Side-chain replacements in a minibinder against ubiquitin-like protein 5

The target, ubiquitin-like protein 5, had the sequence: MTEVVCNGHLGKRVCVKCNTDDTIGDLKKLIAAQTGTRWNKIVLKKGYRIFKNHVSLGDCEIHNSMNLELYYQQIPFFCHLTPHTV

The starting binder, a helical miniprotein of 92 residues, had the sequence: SRLRRLLVENANDFRDIVRELRAEGGSEEDIGQYANGYKHIFADILRDQAPNMGADEAKALLRKIFERELGSVLSQQQIQWFIDESVRVYMQ

Folding the sequences together gives this model.
């Protein structure tokens, strides 16, 4: 059982209990449930690392009480960009 | 240099994520999620390694690296988005 602290927008901290066998995607779904957001709009980062959805917390070496950076997708999505100006 | 190496390494990581997601049938929306995260990494690298670099110089550097490393997986429009968003975050 691992407790992870995610530091989100508006200065709010989200504390989530999870297992080292859980994936980053599972962690995002737990965060989403607590915050009322959509899991697929959540980005978890630490320094120069973006945590991949399919990787377990154990494989990412995420330890108890570790602080992660939490970002929400706030800009119109990247993959549907159709610029009308350059 | 450490600046260039970090930018190239992280661009390569993103490229690999794009290839893996497309190979596994992952959505373009998932790719966008990672792109949104990686813009913050590129901004942090610029702040850490080149804190005095102006916006135009940073854009030129990122364009050179992103076109080389991401051109096989991203459109020019997506690369331009990456450049502009990463520099926007870096300047904030």

The site on the target comprised a strand surface bearing Val43, Lys45 and Tyr71, an adjoining loop with Tyr48, Ile50 and Lys52, and a largely nonpolar stretch around Phe78 and Leu81. The binder laid its second helix across this surface, with support from its first and fourth helices. All structures and outcomes here were predicted rather than measured, and real binding may differ. Each mutant was made from, and compared with, the best design up to that point, called the current lead. Replacements always refer to the binder.

The pair p.Tyr38Asp/p.Glu85Tyr made predicted binding much weaker. Tyr38, in the binder's second helix, had rested against target Ile50, whereas Glu85, in the fourth, had no steady partner. The mutant could not be placed reliably on the target. Trading an aromatic ring for a carboxylate beside a hydrocarbon side chain was a plausible cause, although the two replacements were not tested apart.

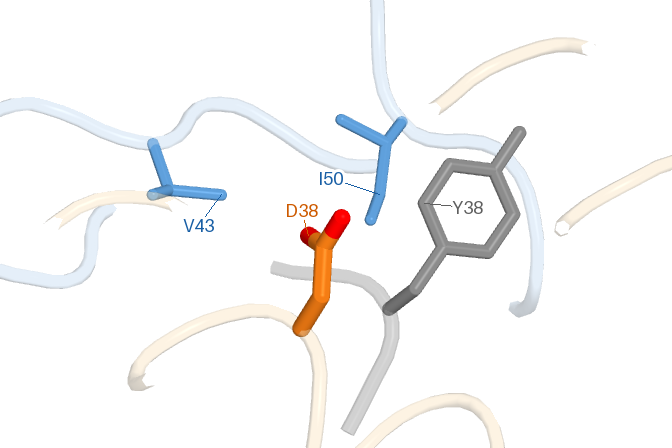
The p.Tyr38Asp replacement near target Val43 and Ile50, with the old side chain in gray, the new one in orange and target residues in blue. The close-ups each come from a single predicted structure, whose polar contacts are dashed; the discussion ignores those that don't recur across predictions.

In silico, the affinity of the p.Gly37Leu mutant declined steeply relative to the current lead. Binder Gly37, in the second helix, had only grazed target Val43 and Ile50, and with leucine there no convincing complex emerged. Glycine lets a helix approach another surface very closely, so the leucine probably had nowhere to go.

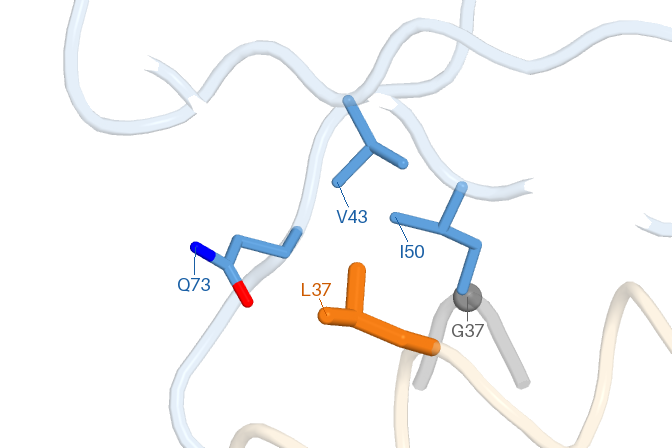
The p.Gly37Leu replacement with target Val43, Ile50 and Gln73.

Binding was modelled for p.Asp44Tyr, which hurt it severely. Asp44, further along the same binder helix, had formed a salt bridge with target Lys45 and leaned on Tyr48, while lying near the like charge of target Glu69. The mutant had no well-defined binding mode. The replacement both removed a charge and added a large ring, which may have crowded Lys45 and Tyr48.

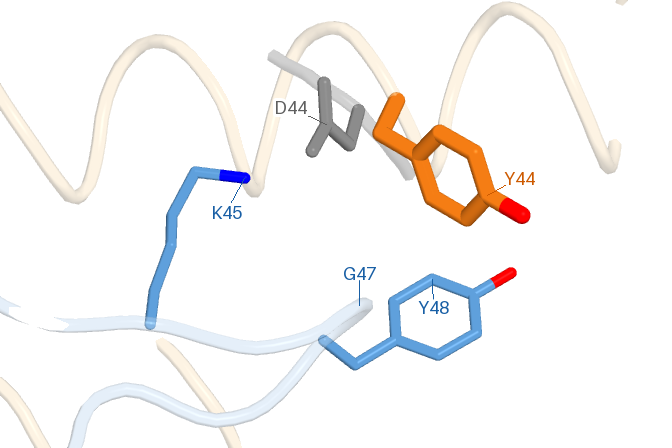
The p.Asp44Tyr replacement beside target Lys45, Gly47 and Tyr48.

With p.Arg88Leu on the binder, computed binding was flat against the current lead. Neither arginine nor leucine at this fourth-helix position kept any steady contact with the target, which probably explained the indifference to charge. The replacement was not kept.

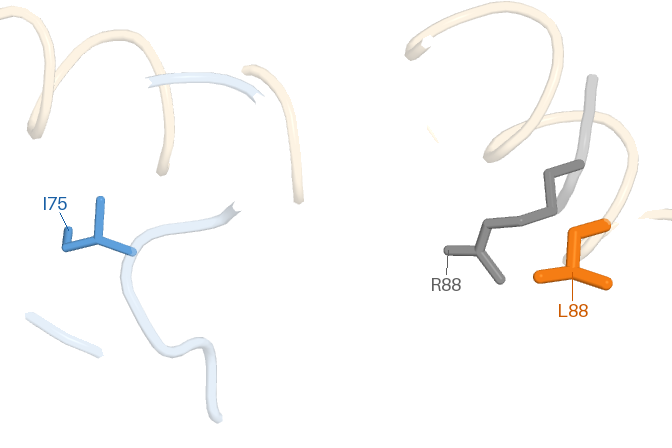
The p.Arg88Leu replacement, shown with target Ile75.

Once p.Asp44Ala/p.Leu74Tyr was introduced, the binder was predicted to hold the target far more loosely. Alanine could not reproduce the salt bridge from Asp44 to target Lys45, and tyrosine put a larger, more polar group in the binder loop where Leu74 had met target Phe78. No dependable complex remained to show which change did the damage.

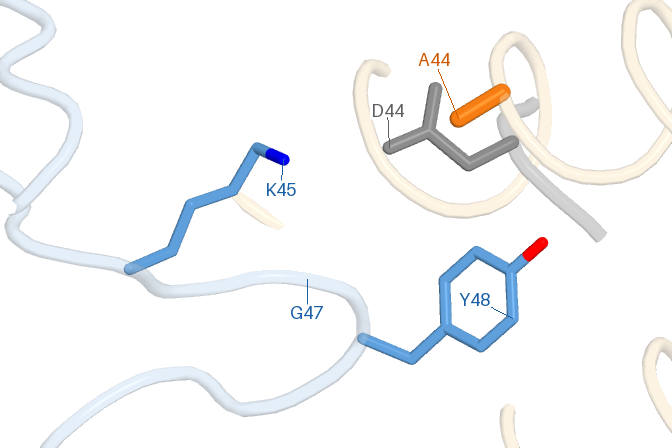
The p.Asp44Ala replacement beside target Lys45, Gly47 and Tyr48.

The replacement p.Asp48Pro greatly weakened predicted binding. Binder Asp48 had been hydrogen-bonded to target Tyr48, and the mutant's position on the target was uncertain. Proline lacks both a polar side chain and a backbone amide hydrogen, so it may have disturbed the second helix as well as removing that bond. The starting design remained the current lead.

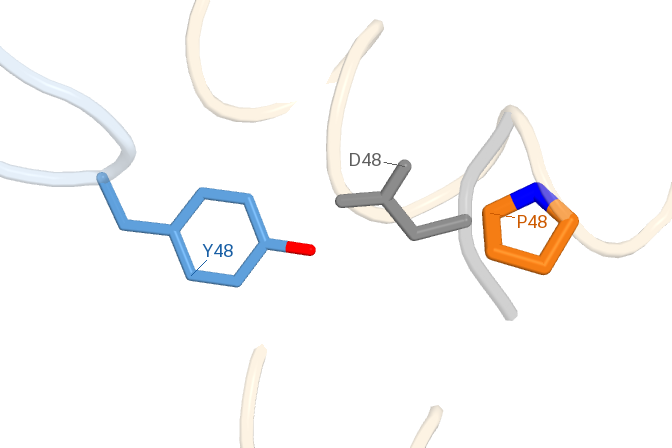
The p.Asp48Pro mutant laid onto the earlier design's pose, next to target Tyr48.

The replacement p.Ile41Val made predicted binding stronger. Ile41, in the binder's second helix, had lain against target Tyr48, Arg49 and Ile50. Valine kept Tyr48 and Ile50 but met Lys45 in place of Arg49. Being similarly branched and nonpolar but one carbon smaller, it may have let the helix settle more comfortably against the strand. This mutant became the current lead.

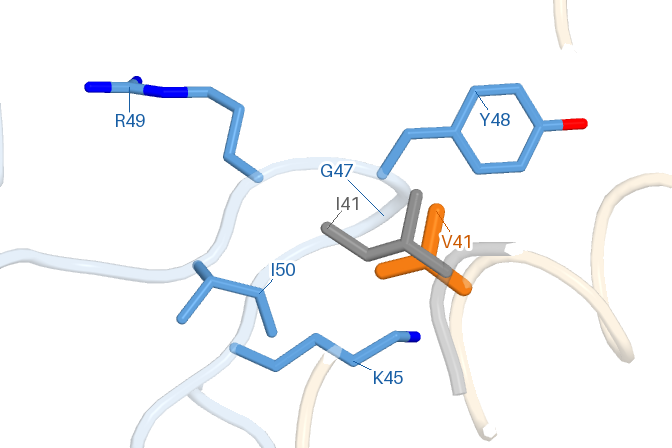
The p.Ile41Val replacement among target Lys45, Gly47, Tyr48, Arg49 and Ile50.

In silico, the affinity of the p.Gln33Val mutant improved greatly over the current lead. Gln33, early in the binder's second helix, had hydrogen-bonded to the backbone of target Asn40 and Ile42 and touched Val43. Valine gave up those contacts and rested on target Lys41. Interfacial hydrogen bonds must repay the cost of stripping water from polar groups, and a compact nonpolar residue against the hydrocarbon part of a lysine may have been the better bargain. Val33 was carried forward with Val41.

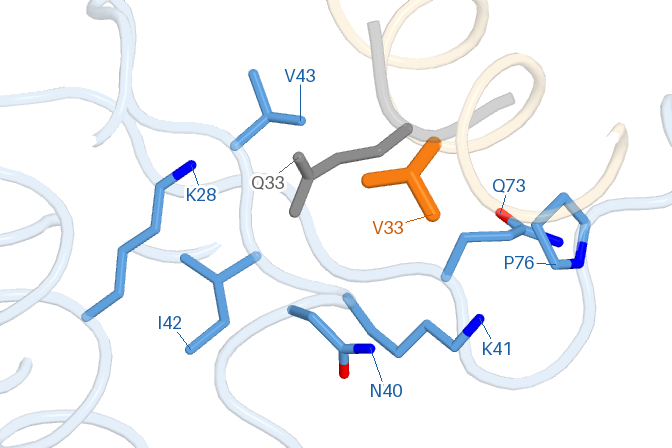
The p.Gln33Val replacement with target residues including Asn40, Lys41, Ile42 and Val43.

Binding was computed for p.Val33Glu, which hurt it badly. The glutamate left target Lys41, formed a salt bridge with target Lys28 and touched Val43. Like glutamine, it offered an attractive polar contact yet fared far worse than valine, suggesting that this position suited a nonpolar side chain better than a long polar one. Valine stayed.

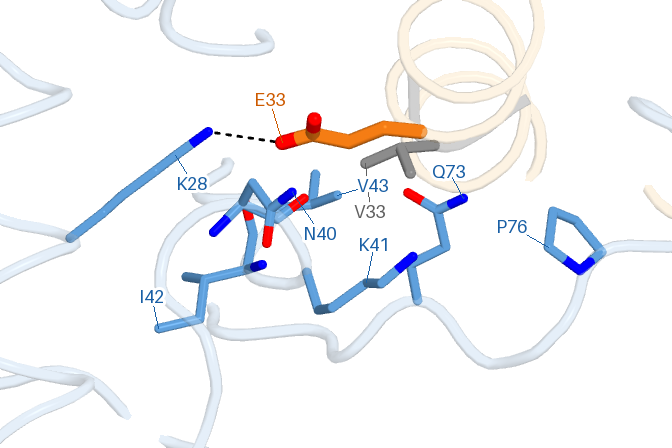
The p.Val33Glu replacement with target residues including Lys28, Lys41 and Val43.

With p.Gly37Ala on the binder, predicted binding was down against the current lead. Glycine had brushed target Val43, Lys45 and Ile50, while alanine pressed on Val43 and Tyr71. Contacts shifted elsewhere too: binder Val33 exchanged target Lys41 for Val43 and Gln74, binder Asn36 gained target Ile75, and binder Ile17 and His40 lost target Lys52 and Lys45, respectively. Even a methyl group appeared enough to shift the helix, in keeping with the larger penalty for leucine, and glycine was retained.

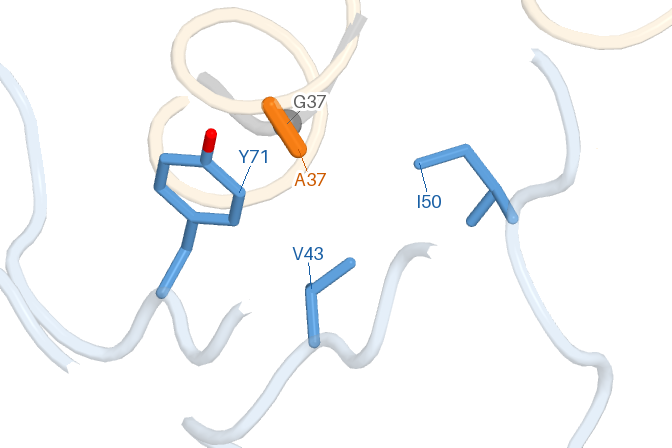
The p.Gly37Ala replacement with target Val43, Ile50 and Tyr71.

Once p.Gln77Leu was in place, the binder was expected to hold the target about as before. Gln77, in its fourth helix, had hydrogen-bonded to the backbone and side chain of target Thr82, whereas leucine lay against target Leu81. A polar interaction seemed to have been traded for a nonpolar one of similar worth, and the current lead was unchanged.

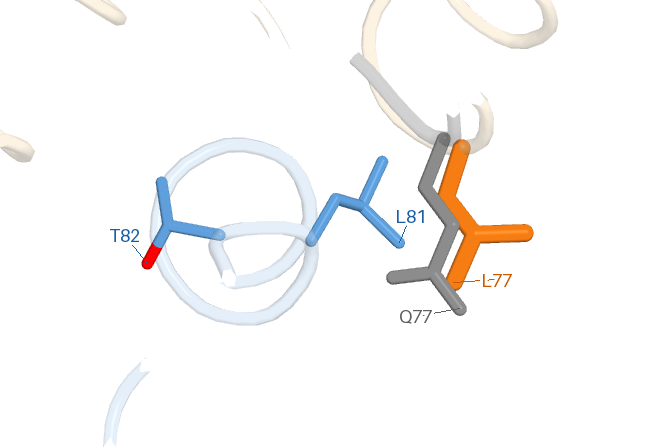
The p.Gln77Leu replacement near target Leu81 and Thr82.

The pair p.Gly32Met/p.Ile45Phe sharply weakened modelled binding. In the binder's second helix, Gly32 had skimmed target Pro76 and Phe78, and Ile45 had sat against target Tyr48. The mutant found no reliable seat and was set aside. Both replacements added bulk facing the target, so crowding at either position could have been responsible.

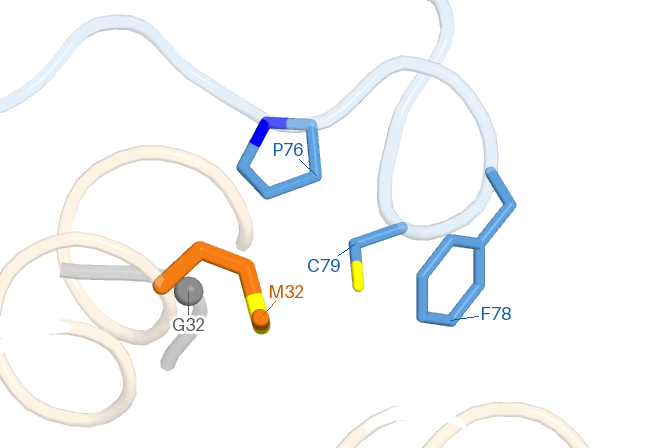
The p.Gly32Met replacement near target Pro76, Phe78 and Cys79.

The pair p.Ile17Leu/p.Tyr34Trp made predicted binding stronger. In the binder's first helix, Leu17 touched target Lys52 as isoleucine had. In the second, Tyr34 of the current lead had contacted only target Ile50, whereas tryptophan spread across Val43, Ile50, Phe51, Lys52 and Asn53. Target Lys52 also gained a salt bridge with binder Asp13 and a hydrogen bond with binder Tyr38. The broad indole ring offered a reasonable explanation, but neither replacement was tested alone. Both passed into the current lead.

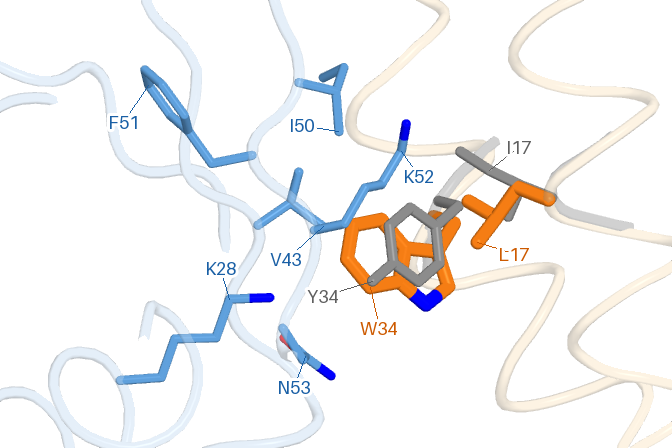
The p.Tyr34Trp and p.Ile17Leu replacements with target Lys28, Val43, Ile50, Phe51, Lys52 and Asn53.

In silico, the affinity of the p.Asn10Pro mutant was on par with the current lead. Asn10, in the binder's first helix, had made only glancing contact with target Tyr48. Proline made no steady contact, and binder Gln77 lost a contact it had by then formed with target Leu81. Proline often disrupts helices, but was apparently tolerated at this edge of the interface. It was not kept.

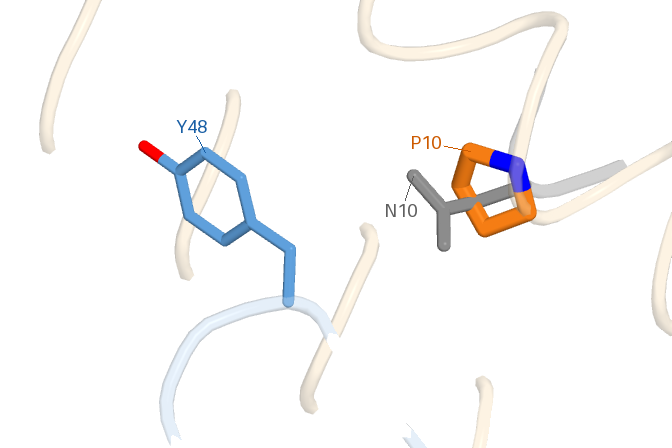
The p.Asn10Pro replacement near target Tyr48.

Binding was modelled for p.Leu17His/p.Asp44Gly, which neither helped nor hurt it appreciably. Binder His17 still lay against target Lys52. Gly44 lost the salt bridge to target Lys45 and scarcely reached Tyr48, but it also removed the negative charge near target Glu69, and these effects may have offset each other. Unless histidine was compensating, the salt bridge was dispensable. That pointed to bulk as the trouble with Tyr44, and cast some suspicion on p.Leu74Tyr in the mutant carrying Ala44. The current lead stood.

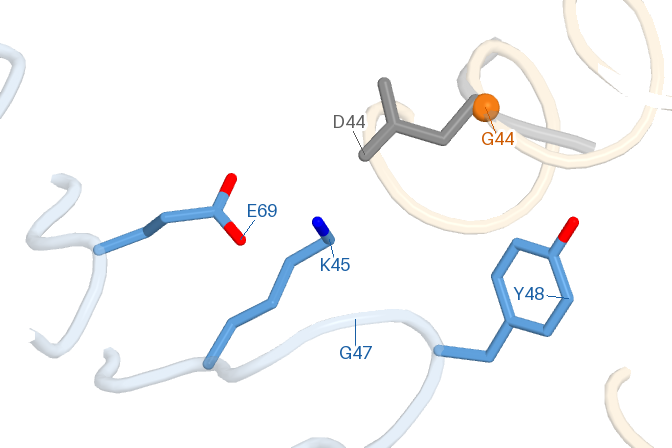
The p.Asp44Gly replacement with target Lys45, Gly47, Tyr48 and Glu69.

With p.Val33Ile on the binder, computed binding was level with the current lead. Valine at this stage touched target Lys41 and Pro76, and isoleucine did the same. The result fitted a preference for branched nonpolar residues here, with no evident return on the extra carbon, so valine remained.

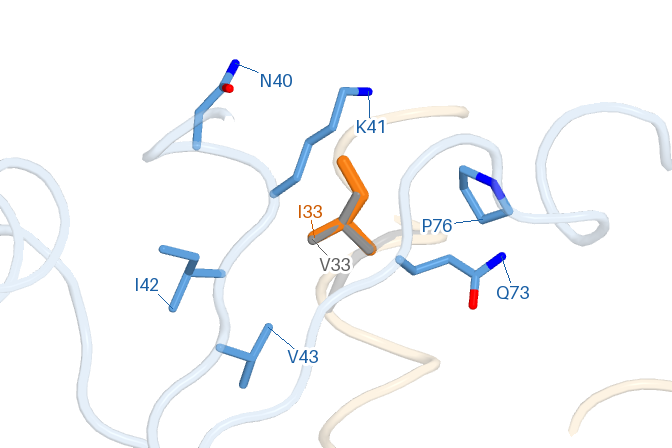
The p.Val33Ile replacement with target residues including Lys41, Val43 and Pro76.

Once p.Leu6Ile was introduced, the binder was predicted to hold the target much as before. Both isomers reached target Tyr48 from the first helix, although the mutant lost the contact between binder Gln77 and target Leu81. The tyrosine ring seemed to accept either branching pattern, and the replacement was not carried forward.

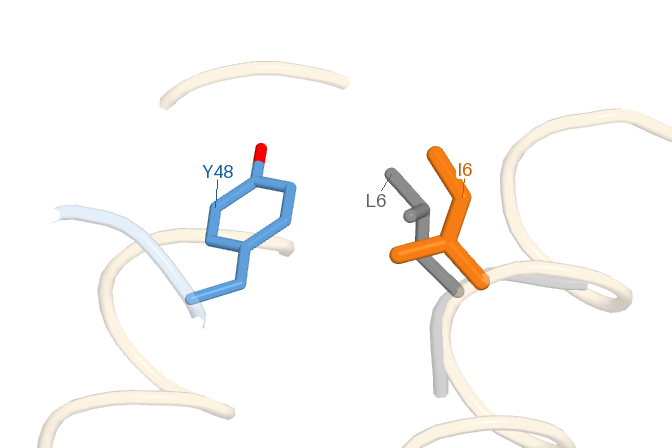
The p.Leu6Ile replacement beside target Tyr48.

The pair p.Arg19Glu/p.Glu28Asp had no clear effect on predicted binding. Position 19, in the binder's first helix, made no lasting target contact with either charge. In the second helix, Glu28 had touched target Cys79 and Thr82, while the shorter aspartate touched Phe78, and binder Val33 lost target Pro76. These changes at the rim apparently mattered little in sum, and neither replacement was kept.

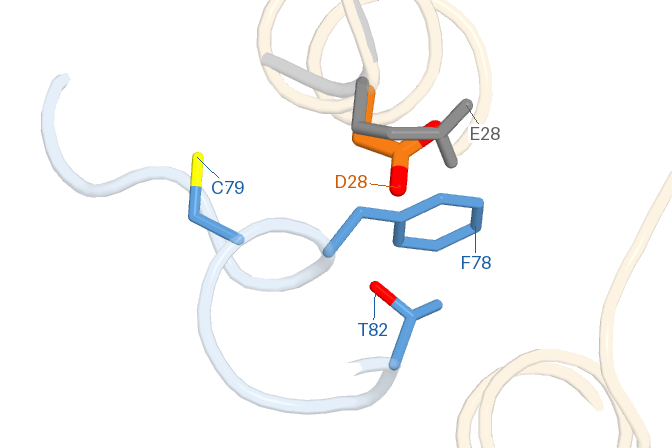
The p.Glu28Asp replacement near target Phe78, Cys79 and Thr82.

The best design overall carried p.Ile17Leu/p.Gln33Val/p.Tyr34Trp/p.Ile41Val and was predicted to bind far better than the starting binder, with a confidently modelled interface.

Its sequence was: SRLRRLLVENANDFRDLVRELRAEGGSEEDIGVWANGYKHVFADILRDQAPNMGADEAKALLRKIFERELGSVLSQQQIQWFIDESVRVYMQ

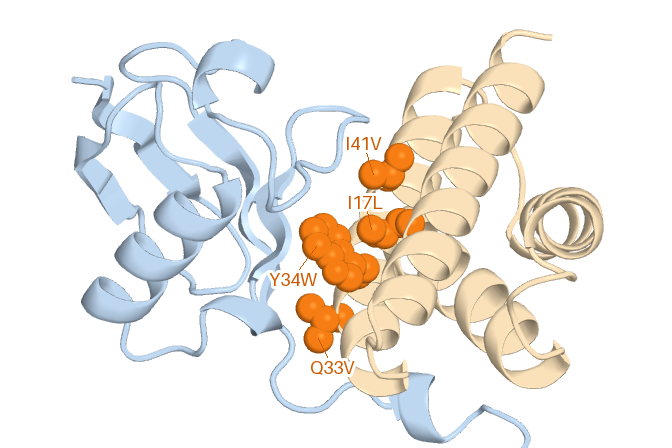
The whole final complex, with the target in pale blue, the binder in pale orange and the side chains that differ from the start as orange spheres.

Taken together, the predictions favored a binder whose second helix fitted closely against the target's strands and the loop from Tyr48 to Asn53. That helix did best with valine or isoleucine at position 33, against target Lys41 and Pro76, with glycine at 37, over Val43 and Ile50, and with valine at 41, among Lys45, Tyr48 and Ile50. Tryptophan at 34 was favored in company with leucine at 17, in an arrangement where binder Asp13 and Tyr38 gave target Lys52 polar partners. On either side, binder Leu6, Ile45 and Asp48 met target Tyr48, while binder Ile31, Ala35, Leu74 and Trp81 gave target Phe78 a nonpolar surround, although several of these were never varied.

The predictions disfavored even a small side chain at binder position 37, glutamine or glutamate at 33, a bulky ring at 44 and proline at 48. Aspartate at 38 and larger residues at 32, 45 and 74 were suspect, but only on the evidence of paired replacements. In the modelled complexes, this target generally rewarded well-fitted nonpolar surface more than an additional hydrogen bond or salt bridge.